The target was a DUF2249 domain-containing protein from Pseudomonadota.

Target sequence: MTEHVIDGRELQPPEPMELTLEALDRLGEGDNILLLLYCQPHPLFSILKKNGYAWSEDLCSDGTREIRIRKQSA

Starting antibody Fv, numbered sequentially along each chain: VH: EVQLVQSGAEVKKPGSSVKVSCKASGYTLTYVINHWVRQAPGQSLEWIGYIFAPYDYQDYNQKFKNRATLTVDNPTNTAYMELSSLRSEDTAFYYCVNTYSRDIYWGQGTLVTVSS VL: DIQLTQSPSTLSASVGDRVTITCRASESLYGSYNNGLTWFQQKPGKAPKLLMYAKSSLQSGVPSRFSGSGSGTEFTLTISSLQPDDFATYYCQQYDNLKLSFGQGTKVEVK

Folding the sequences together gives this model.
Amino acid sequence: MTEHVIDGRELQPPEPMELTLEALDRLGEGDNILLLLYCQPHPLFSILKKNGYAWSEDLCSDGTREIRIRKQSA
Amino acid sequence: EVQLVQSGAEVKKPGSSVKVSCKASGYTLTYVINHWVRQAPGQSLEWIGYIFAPYDYQDYNQKFKNRATLTVDNPTNTAYMELSSLRSEDTAFYYCVNTYSRDIYWGQGTLVTVSS
Amino acid sequence: DIQLTQSPSTLSASVGDRVTITCRASESLYGSYNNGLTWFQQKPGKAPKLLMYAKSSLQSGVPSRFSGSGSGTEFTLTISSLQPDDFATYYCQQYDNLKLSFGQGTKVEVK
Repeated sequence: MTEHVIDGRELQPPEPMELTLEALDRLGEGDNILLLLYCQPHPLFSILKKNGYAWSEDLCSDGTREIRIRKQSA
Repeated sequence: EVQLVQSGAEVKKPGSSVKVSCKASGYTLTYVINHWVRQAPGQSLEWIGYIFAPYDYQDYNQKFKNRATLTVDNPTNTAYMELSSLRSEDTAFYYCVNTYSRDIYWGQGTLVTVSS
Repeated sequence: DIQLTQSPSTLSASVGDRVTITCRASESLYGSYNNGLTWFQQKPGKAPKLLMYAKSSLQSGVPSRFSGSGSGTEFTLTISSLQPDDFATYYCQQYDNLKLSFGQGTKVEVK
């Protein structure tokens, strides 16, 4: 069980989405991705929903949006 | 060396089509969103569209009304922009634009001239 | 779609001047990523060059005389002491759900 962190808060758009989707294609069962952004990535969410991924969002006091992404169980 | 190299200048007649290529070196285009942008001489920058090939995810500026077609050829690591039904106002520099390694790379530009 | 309007369209200035360029969005920027208002510099015959991203973050290799600020619908690019290399056209750009929008440009020219 490994959480792969992608800090997109200082990256150029659209690099956070590119890195996240590449990491998801390599994601093992039981592992997840923690994506850090300052906004809601609506295009990414659309792709996640269509491709069998689940995610949750938490908004931190400093404005960081934590997005935890995993494969849905078969 | 990381770079984007585009095909050479084109002179076209109204009503024809043009296909501009953009070859990436130093990284692969597989998980890269490829944008195309144009700039008429002396004018501002105008977004054409993007393609993200792995998920067949793409969108276009409505101004082009399905005249633009974006593709990526992974074996040759080359992105393409095709613009059909050319008009004189399509005369512009056309650029491919990618983000890689915290920087934004622009191709050198391809001048497409449309004249009768 | 979000429209970006820059002011002024043309600015005449001398070396050493403080230069301020404004970019106004037609609606508050709410992006799907880091809400990234970006500034580019373009010289004749060249592709644009990234100066600033995420409204106030300076790109590596860009002189510290460039700074950015703003929020909501209004953003600024400031050059604290104009240098000869800074005479160019400046564009703002933002993401609107992966779409790119560009301002019309601000040409900074010698007085």

All structures and binding effects described here are computed predictions, not experimental findings.

## Round 1

The first variant was VH Y31T + VL G31D + VL Y33H + VL Y95F. VH Tyr31 had packed on the target's Leu21, Glu22 and Asp25, hydrogen-bonding to the last. VL Gly31 had grazed Cys39 and Gln40, VL Tyr33 had rested on Pro16 and Met17, and VL Tyr95 on Pro13 and Pro14, with a hydrogen bond to Pro13's backbone.

Predicted target engagement fell sharply. No reliable pose emerged, so no single replacement could be blamed.

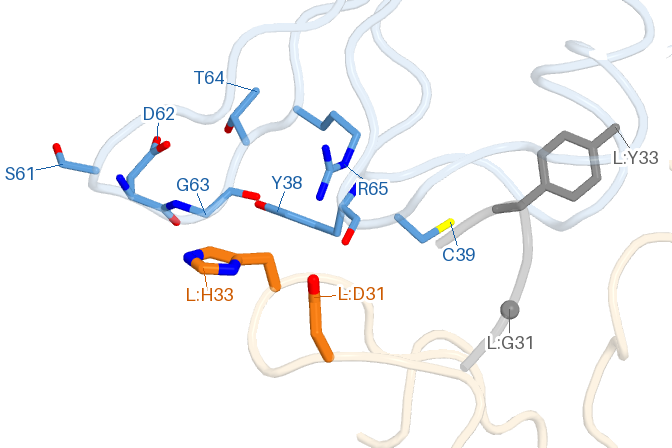
VL Y33H + VL G31D near the target's Tyr38 and Cys39, with old side chains gray, new ones orange and target residues blue. Only one of the repeated predictions is pictured each time, with dashes for its possible hydrogen bonds; a bond that most other predictions lack is treated as absent in the text.

## Round 2

In VH V32Y + VL S32I + VL N35W, the original residues had respectively brushed Glu18, packed on Pro41 and brushed Cys39.

The model suggested a far less potent binder and could not place it confidently. Three larger side chains may have crowded the interface.

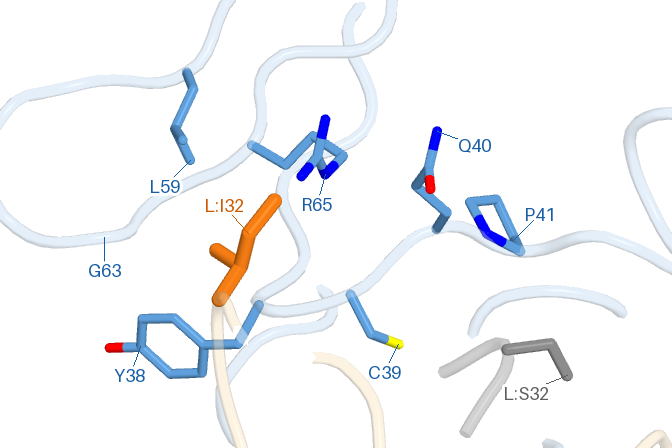
VL S32I beside the target's Gln40 and Pro41.

## Round 3

VH Y100N replaced a CDR-H3 tyrosine that had only skimmed Glu15.

The antibody was expected to bind less tightly. VH Asn100 made no lasting contact, the pose shifted, and VH Ser101 and VH Arg102 lost their backbone hydrogen bonds to Glu15. The tyrosine may have supported the loop's shape.

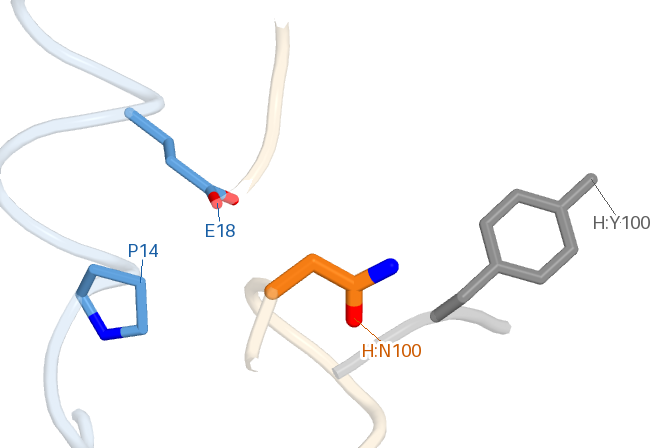
VH Y100N with the target's Pro14 and Glu18.

## Round 4

VL G31E + VL Y33R + VL N97Q revisited the glycine near Cys39 and the tyrosine on Pro16 and Met17, and changed an asparagine lying against Pro43.

Grafting these onto the starting design improved its predicted grip, and this variant became the current lead. In a shifted pose, VL Glu31 packed on Cys39, VL Arg33 hydrogen-bonded to Tyr38, and VL Gln97 to the backbone of Gln40 and His42. VH Arg102 gained a salt bridge with Glu15. Long polar side chains probably reached the target's Tyr38–His42 stretch better, though their contributions were not separated.

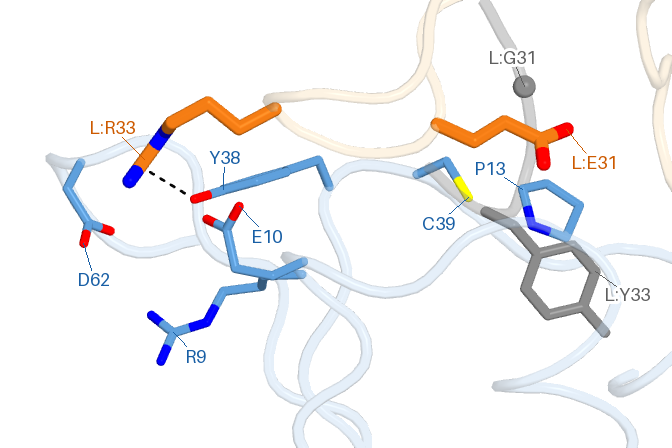
VL Y33R + VL G31E near the target's Tyr38 and Cys39.

## Round 5

Next came VH Y31R + VH Y55M + VH Y57N + VL N35H. VH Tyr31 had held Asp25, VH Tyr55 had covered Leu21, Ile47 and Asn51, and VH Tyr57 had covered Pro43, Ser46 and Ile47. VL Asn35 had grazed Gln12.

Modelled engagement was greatly reduced, with no dependable pose. Losing three rings probably removed too much packing against the target's helices.

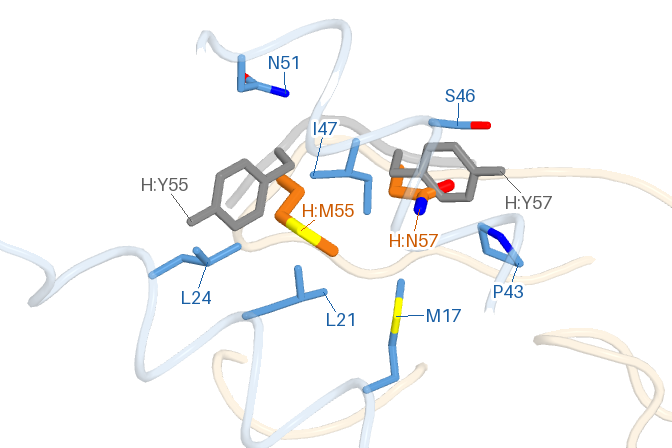
VH Y55M + VH Y57N facing the target's Leu21, Pro43 and Ile47.

## Round 6

VH F52R + VL Y95I + VL L98T altered the phenylalanine on Leu21, the tyrosine on Pro13 and Pro14, and the leucine on Pro14, Met17 and Pro43.

The prediction was much lower potency, and no convincing complex formed. Charged or smaller side chains may have suited this nonpolar surface poorly.

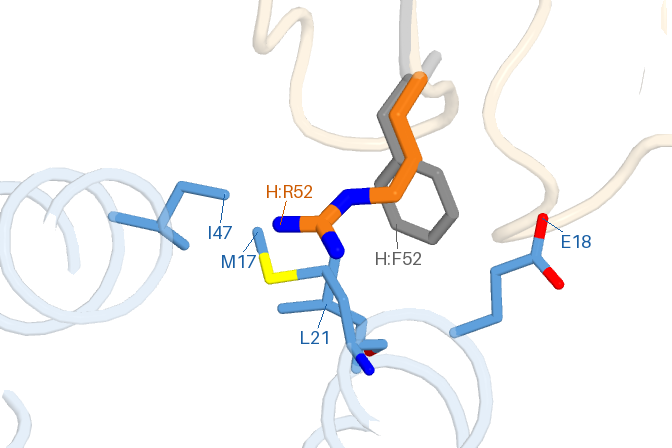
VH F52R near the target's Met17 and Leu21.

## Round 7

The variant was VH P54K + VH R102I + VL R33Y + VL A54S. VH Pro54 had lacked a steady partner, VH Arg102 had paired with Glu15, VL Arg33 had bonded to Tyr38, and VL Ala54 had touched Gln12.

Binding was expected to be far weaker. VH Lys54 formed a salt bridge with Asp25 and VL Ser54 bonded to Gln12, but the Glu15 bridge and Tyr38 hydrogen bond disappeared. VH Tyr31 also let go of Glu22 and Asp25, perhaps displaced by the lysine.

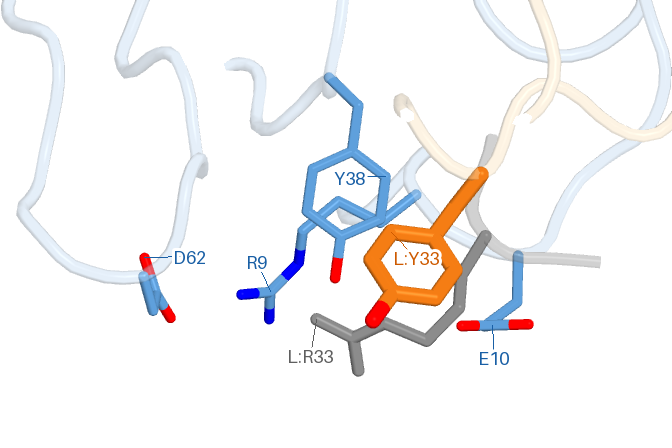
VL R33Y beside the target's Glu10 and Tyr38.

## Round 8

VH P54W + VH Y55M + VL L98M changed the unengaged proline, the tyrosine spanning Leu21 and Ile47, and the leucine on Pro14, Met17 and Pro43.

Together they greatly loosened the predicted grip and left the pose uncertain. As in round 5, losing VH Tyr55 was a plausible but unisolated cause.

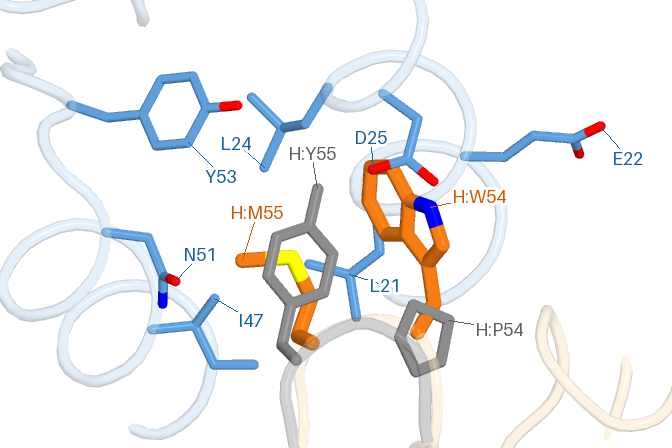
VH Y55M + VH P54W near the target's Leu21, Asp25 and Ile47.

## Round 9

VL N34K replaced an asparagine that had lightly touched Glu10 and Gln12.

Computed engagement fell below the current lead's. VL Lys34 hydrogen-bonded to Gln12 through its backbone but formed no salt bridge with Glu10, and VH Arg102 stopped packing on Glu15. These small changes did not clearly explain the drop.

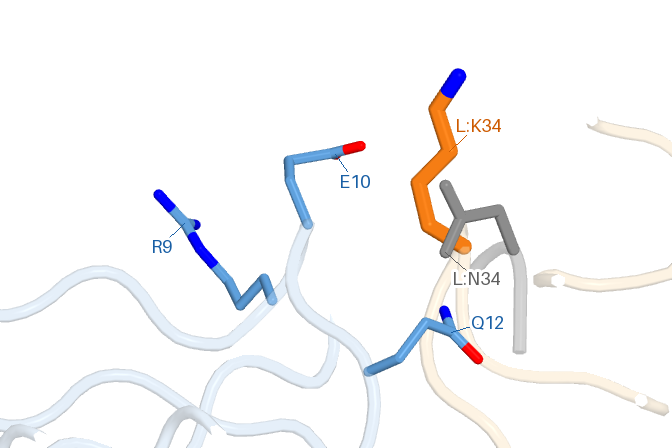
VL N34K with the target's Glu10 and Gln12.

## Round 10

VH Y31T, this time alone, removed the ring lying along Leu21, Glu22 and Asp25.

It was predicted to make the binder less potent. VH Thr31 merely brushed Glu18, and VH Ile33 lost its backbone hydrogen bond to that residue. Threonine kept a hydroxyl but was probably too short to reach Asp25.

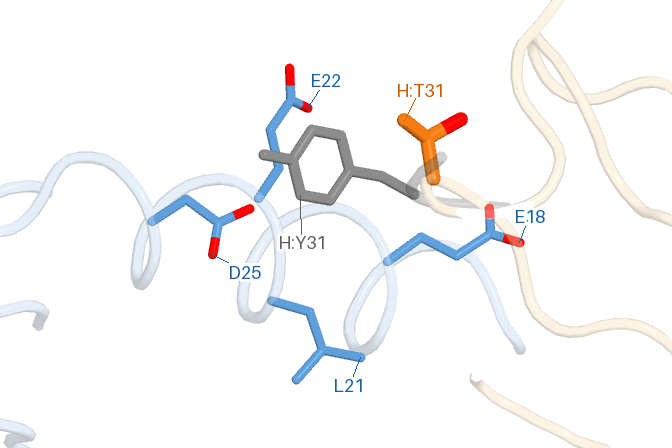
VH Y31T opposite the target's Leu21, Glu22 and Asp25.

## Round 11

VH I33Y changed an isoleucine that had packed on Pro14 and Glu18, its backbone bonded to the latter.

The antibody was expected to bind much less tightly. The pose moved, VH Tyr33 landed on Glu10, and VH Tyr31 lost Glu22 and Asp25. The ring was probably too bulky for the original site.

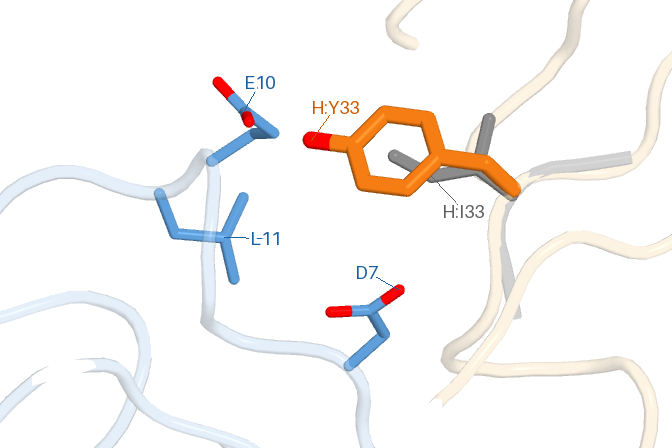
VH I33Y near the target's Glu10 and Leu11.

## Round 12

VH P54L returned to the CDR-H2 proline, which still had no steady target contact.

Adding it strengthened the modelled grip, and it was carried forward. VH Leu54 packed on Leu21 and Asp25, while VH Val32 gained Glu18 and VL Arg33 gained Glu10. A medium-sized hydrophobic side chain apparently filled space beside Leu21. Lysine and tryptophan had been tried here only in combinations, preventing a direct comparison.

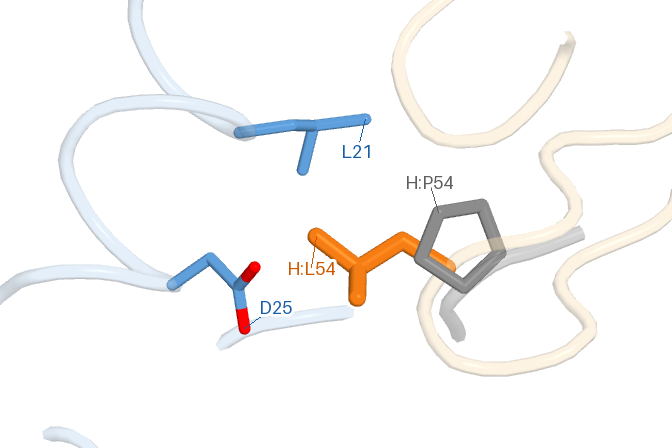
VH P54L beside the target's Leu21 and Asp25.

## Round 13

VH Y31N replaced the tyrosine, which in the current lead packed on Glu22 and bonded to Asp25.

Predicted engagement dropped steeply. VH Asn31 found no stable partner, VH Leu54 lost Leu21, and the neighboring contacts with Glu18 weakened. Again, a short polar residue seemed unable to stand in for the ring.

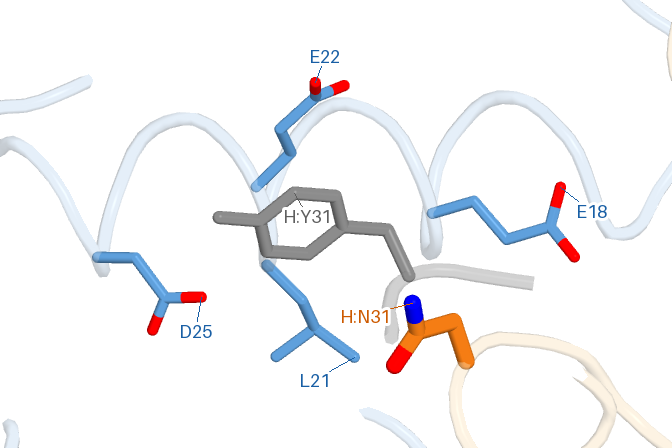
VH Y31N opposite the target's Glu22 and Asp25.

## Round 14

This round combined VH F52I + VH Y100L + VH R102D + VL S32T. VH Phe52 had packed on Met17 and Leu21, VH Tyr100 had lacked a steady contact, VH Arg102 had bridged to Glu15, and VL Ser32 had grazed Tyr38.

The model suggested a more potent binder, and all four replacements entered the current lead. VL Thr32 packed on Arg9, Leu11 and Pro13 and hydrogen-bonded to Leu11's backbone, while VL Glu31 gained a backbone bond with Tyr38. VH Ile52 kept Leu21, but neither new CDR-H3 residue held the target, so the Glu15 bridge was dispensable here. Threonine's methyl and hydroxyl may have suited the target's loop, although no variant isolated them.

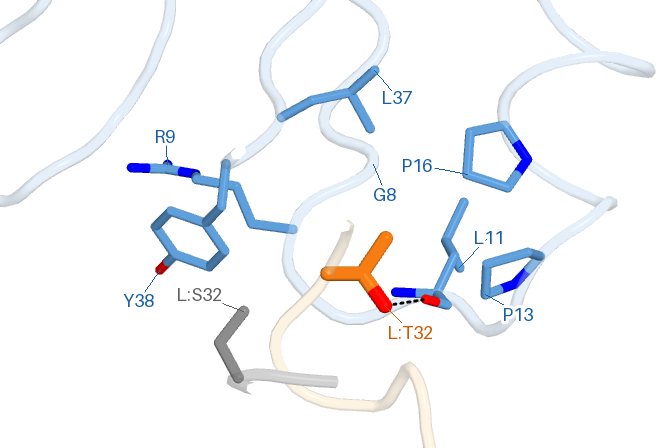
VL S32T among the target's Arg9, Leu11 and Pro13.

## Round 15

The replacements were VH Y31K + VL Y30P + VL E31D + VL R33K. VH Tyr31 had held Leu21, Glu22 and Asp25, VL Tyr30 had brushed Tyr38, and VL Glu31 had engaged Tyr38 and Cys39. VL Arg33 had bonded to Arg9's backbone and Tyr38, and formed a salt bridge with Glu10.

Weaker binding was expected. VH Lys31 paired with Asp25, but VL Pro30 and VL Asp31 made no steady contacts, and VL Lys33 only skimmed Glu10. Preserving charge was apparently insufficient, perhaps because reach mattered or proline reshaped the loop.

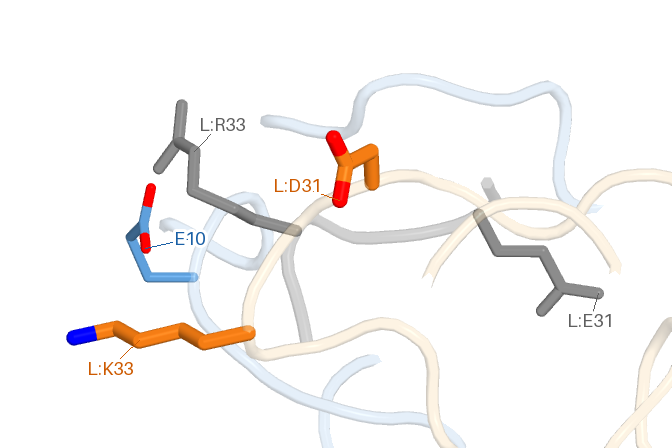
VL R33K + VL E31D with the target's Glu10.

## Round 16

VL N34K was tried again, now that the asparagine hydrogen-bonded to Glu10's backbone.

It left the predicted grip about unchanged and was not kept. VL Lys34 packed on Glu10, Leu11 and Gln12, perhaps offsetting the lost bond. The contrast with round 9 suggested that its effect depended on its surroundings.

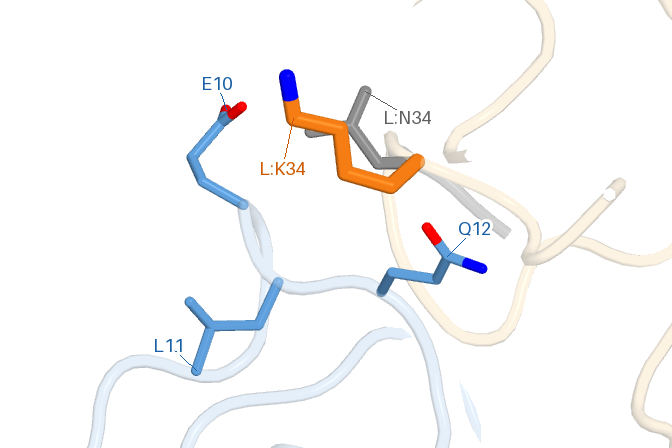
VL N34K alongside the target's Glu10, Leu11 and Gln12.

## Round 17

In VH Y31F + VH Y50K + VL Y30H + VL L98I, the tyrosines had respectively bonded to Asp25, grazed Pro43 and grazed Tyr38. The leucine had packed on Pro14, Met17 and Pro43.

Modelled engagement was far poorer, with no trustworthy pose. Losing VH Tyr31's hydroxyl may have contributed, but the other changes could equally have been responsible.

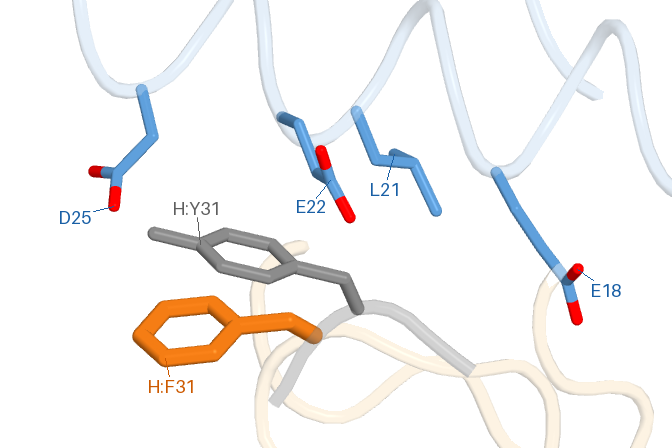
VH Y31F opposite the target's Glu22 and Asp25.

## What the predictions favored

The best design came from round 14 and included the replacements from rounds 4 and 12. It had a confidently modelled interface and was predicted to bind far better than the starting antibody.

Final sequence: VH: EVQLVQSGAEVKKPGSSVKVSCKASGYTLTYVINHWVRQAPGQSLEWIGYIIALYDYQDYNQKFKNRATLTVDNPTNTAYMELSSLRSEDTAFYYCVNTLSDDIYWGQGTLVTVSS VL: DIQLTQSPSTLSASVGDRVTITCRASESLYETRNNGLTWFQQKPGKAPKLLMYAKSSLQSGVPSRFSGSGSGTEFTLTISSLQPDDFATYYCQQYDQLKLSFGQGTKVEVK

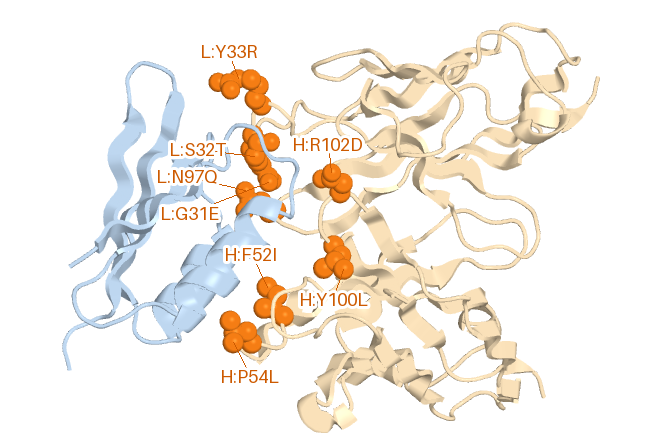
The final complex, with the target pale blue, the antibody pale orange and side chains differing from the start as orange spheres.

Against the target's helices, the predictions favored tyrosines and medium-sized hydrophobic residues. VH Tyr31 supplied both packing and a hydrogen bond to Asp25, and every variant lacking it fared worse. VH Ile52, VH Leu54 and VH Tyr55 surrounded Leu21, with VH Tyr57 continuing the cover over Pro43 and Ile47. VH Ile33, VL Tyr95 and VL Leu98 gave nonpolar packing around Pro14.

On the target's loops, they favored well-placed hydrogen bonds, often to backbone: small VL Thr32 at Leu11, and longer VL Glu31, VL Arg33 and VL Gln97 at Tyr38, Glu10 and Gln40–His42.

They argued against short polar residues at VH position 31, a bulky ring at VH position 33, and stripping several packing residues at once. Neither variant that traded VH Tyr31's hold on Asp25 for a lysine salt bridge came out ahead.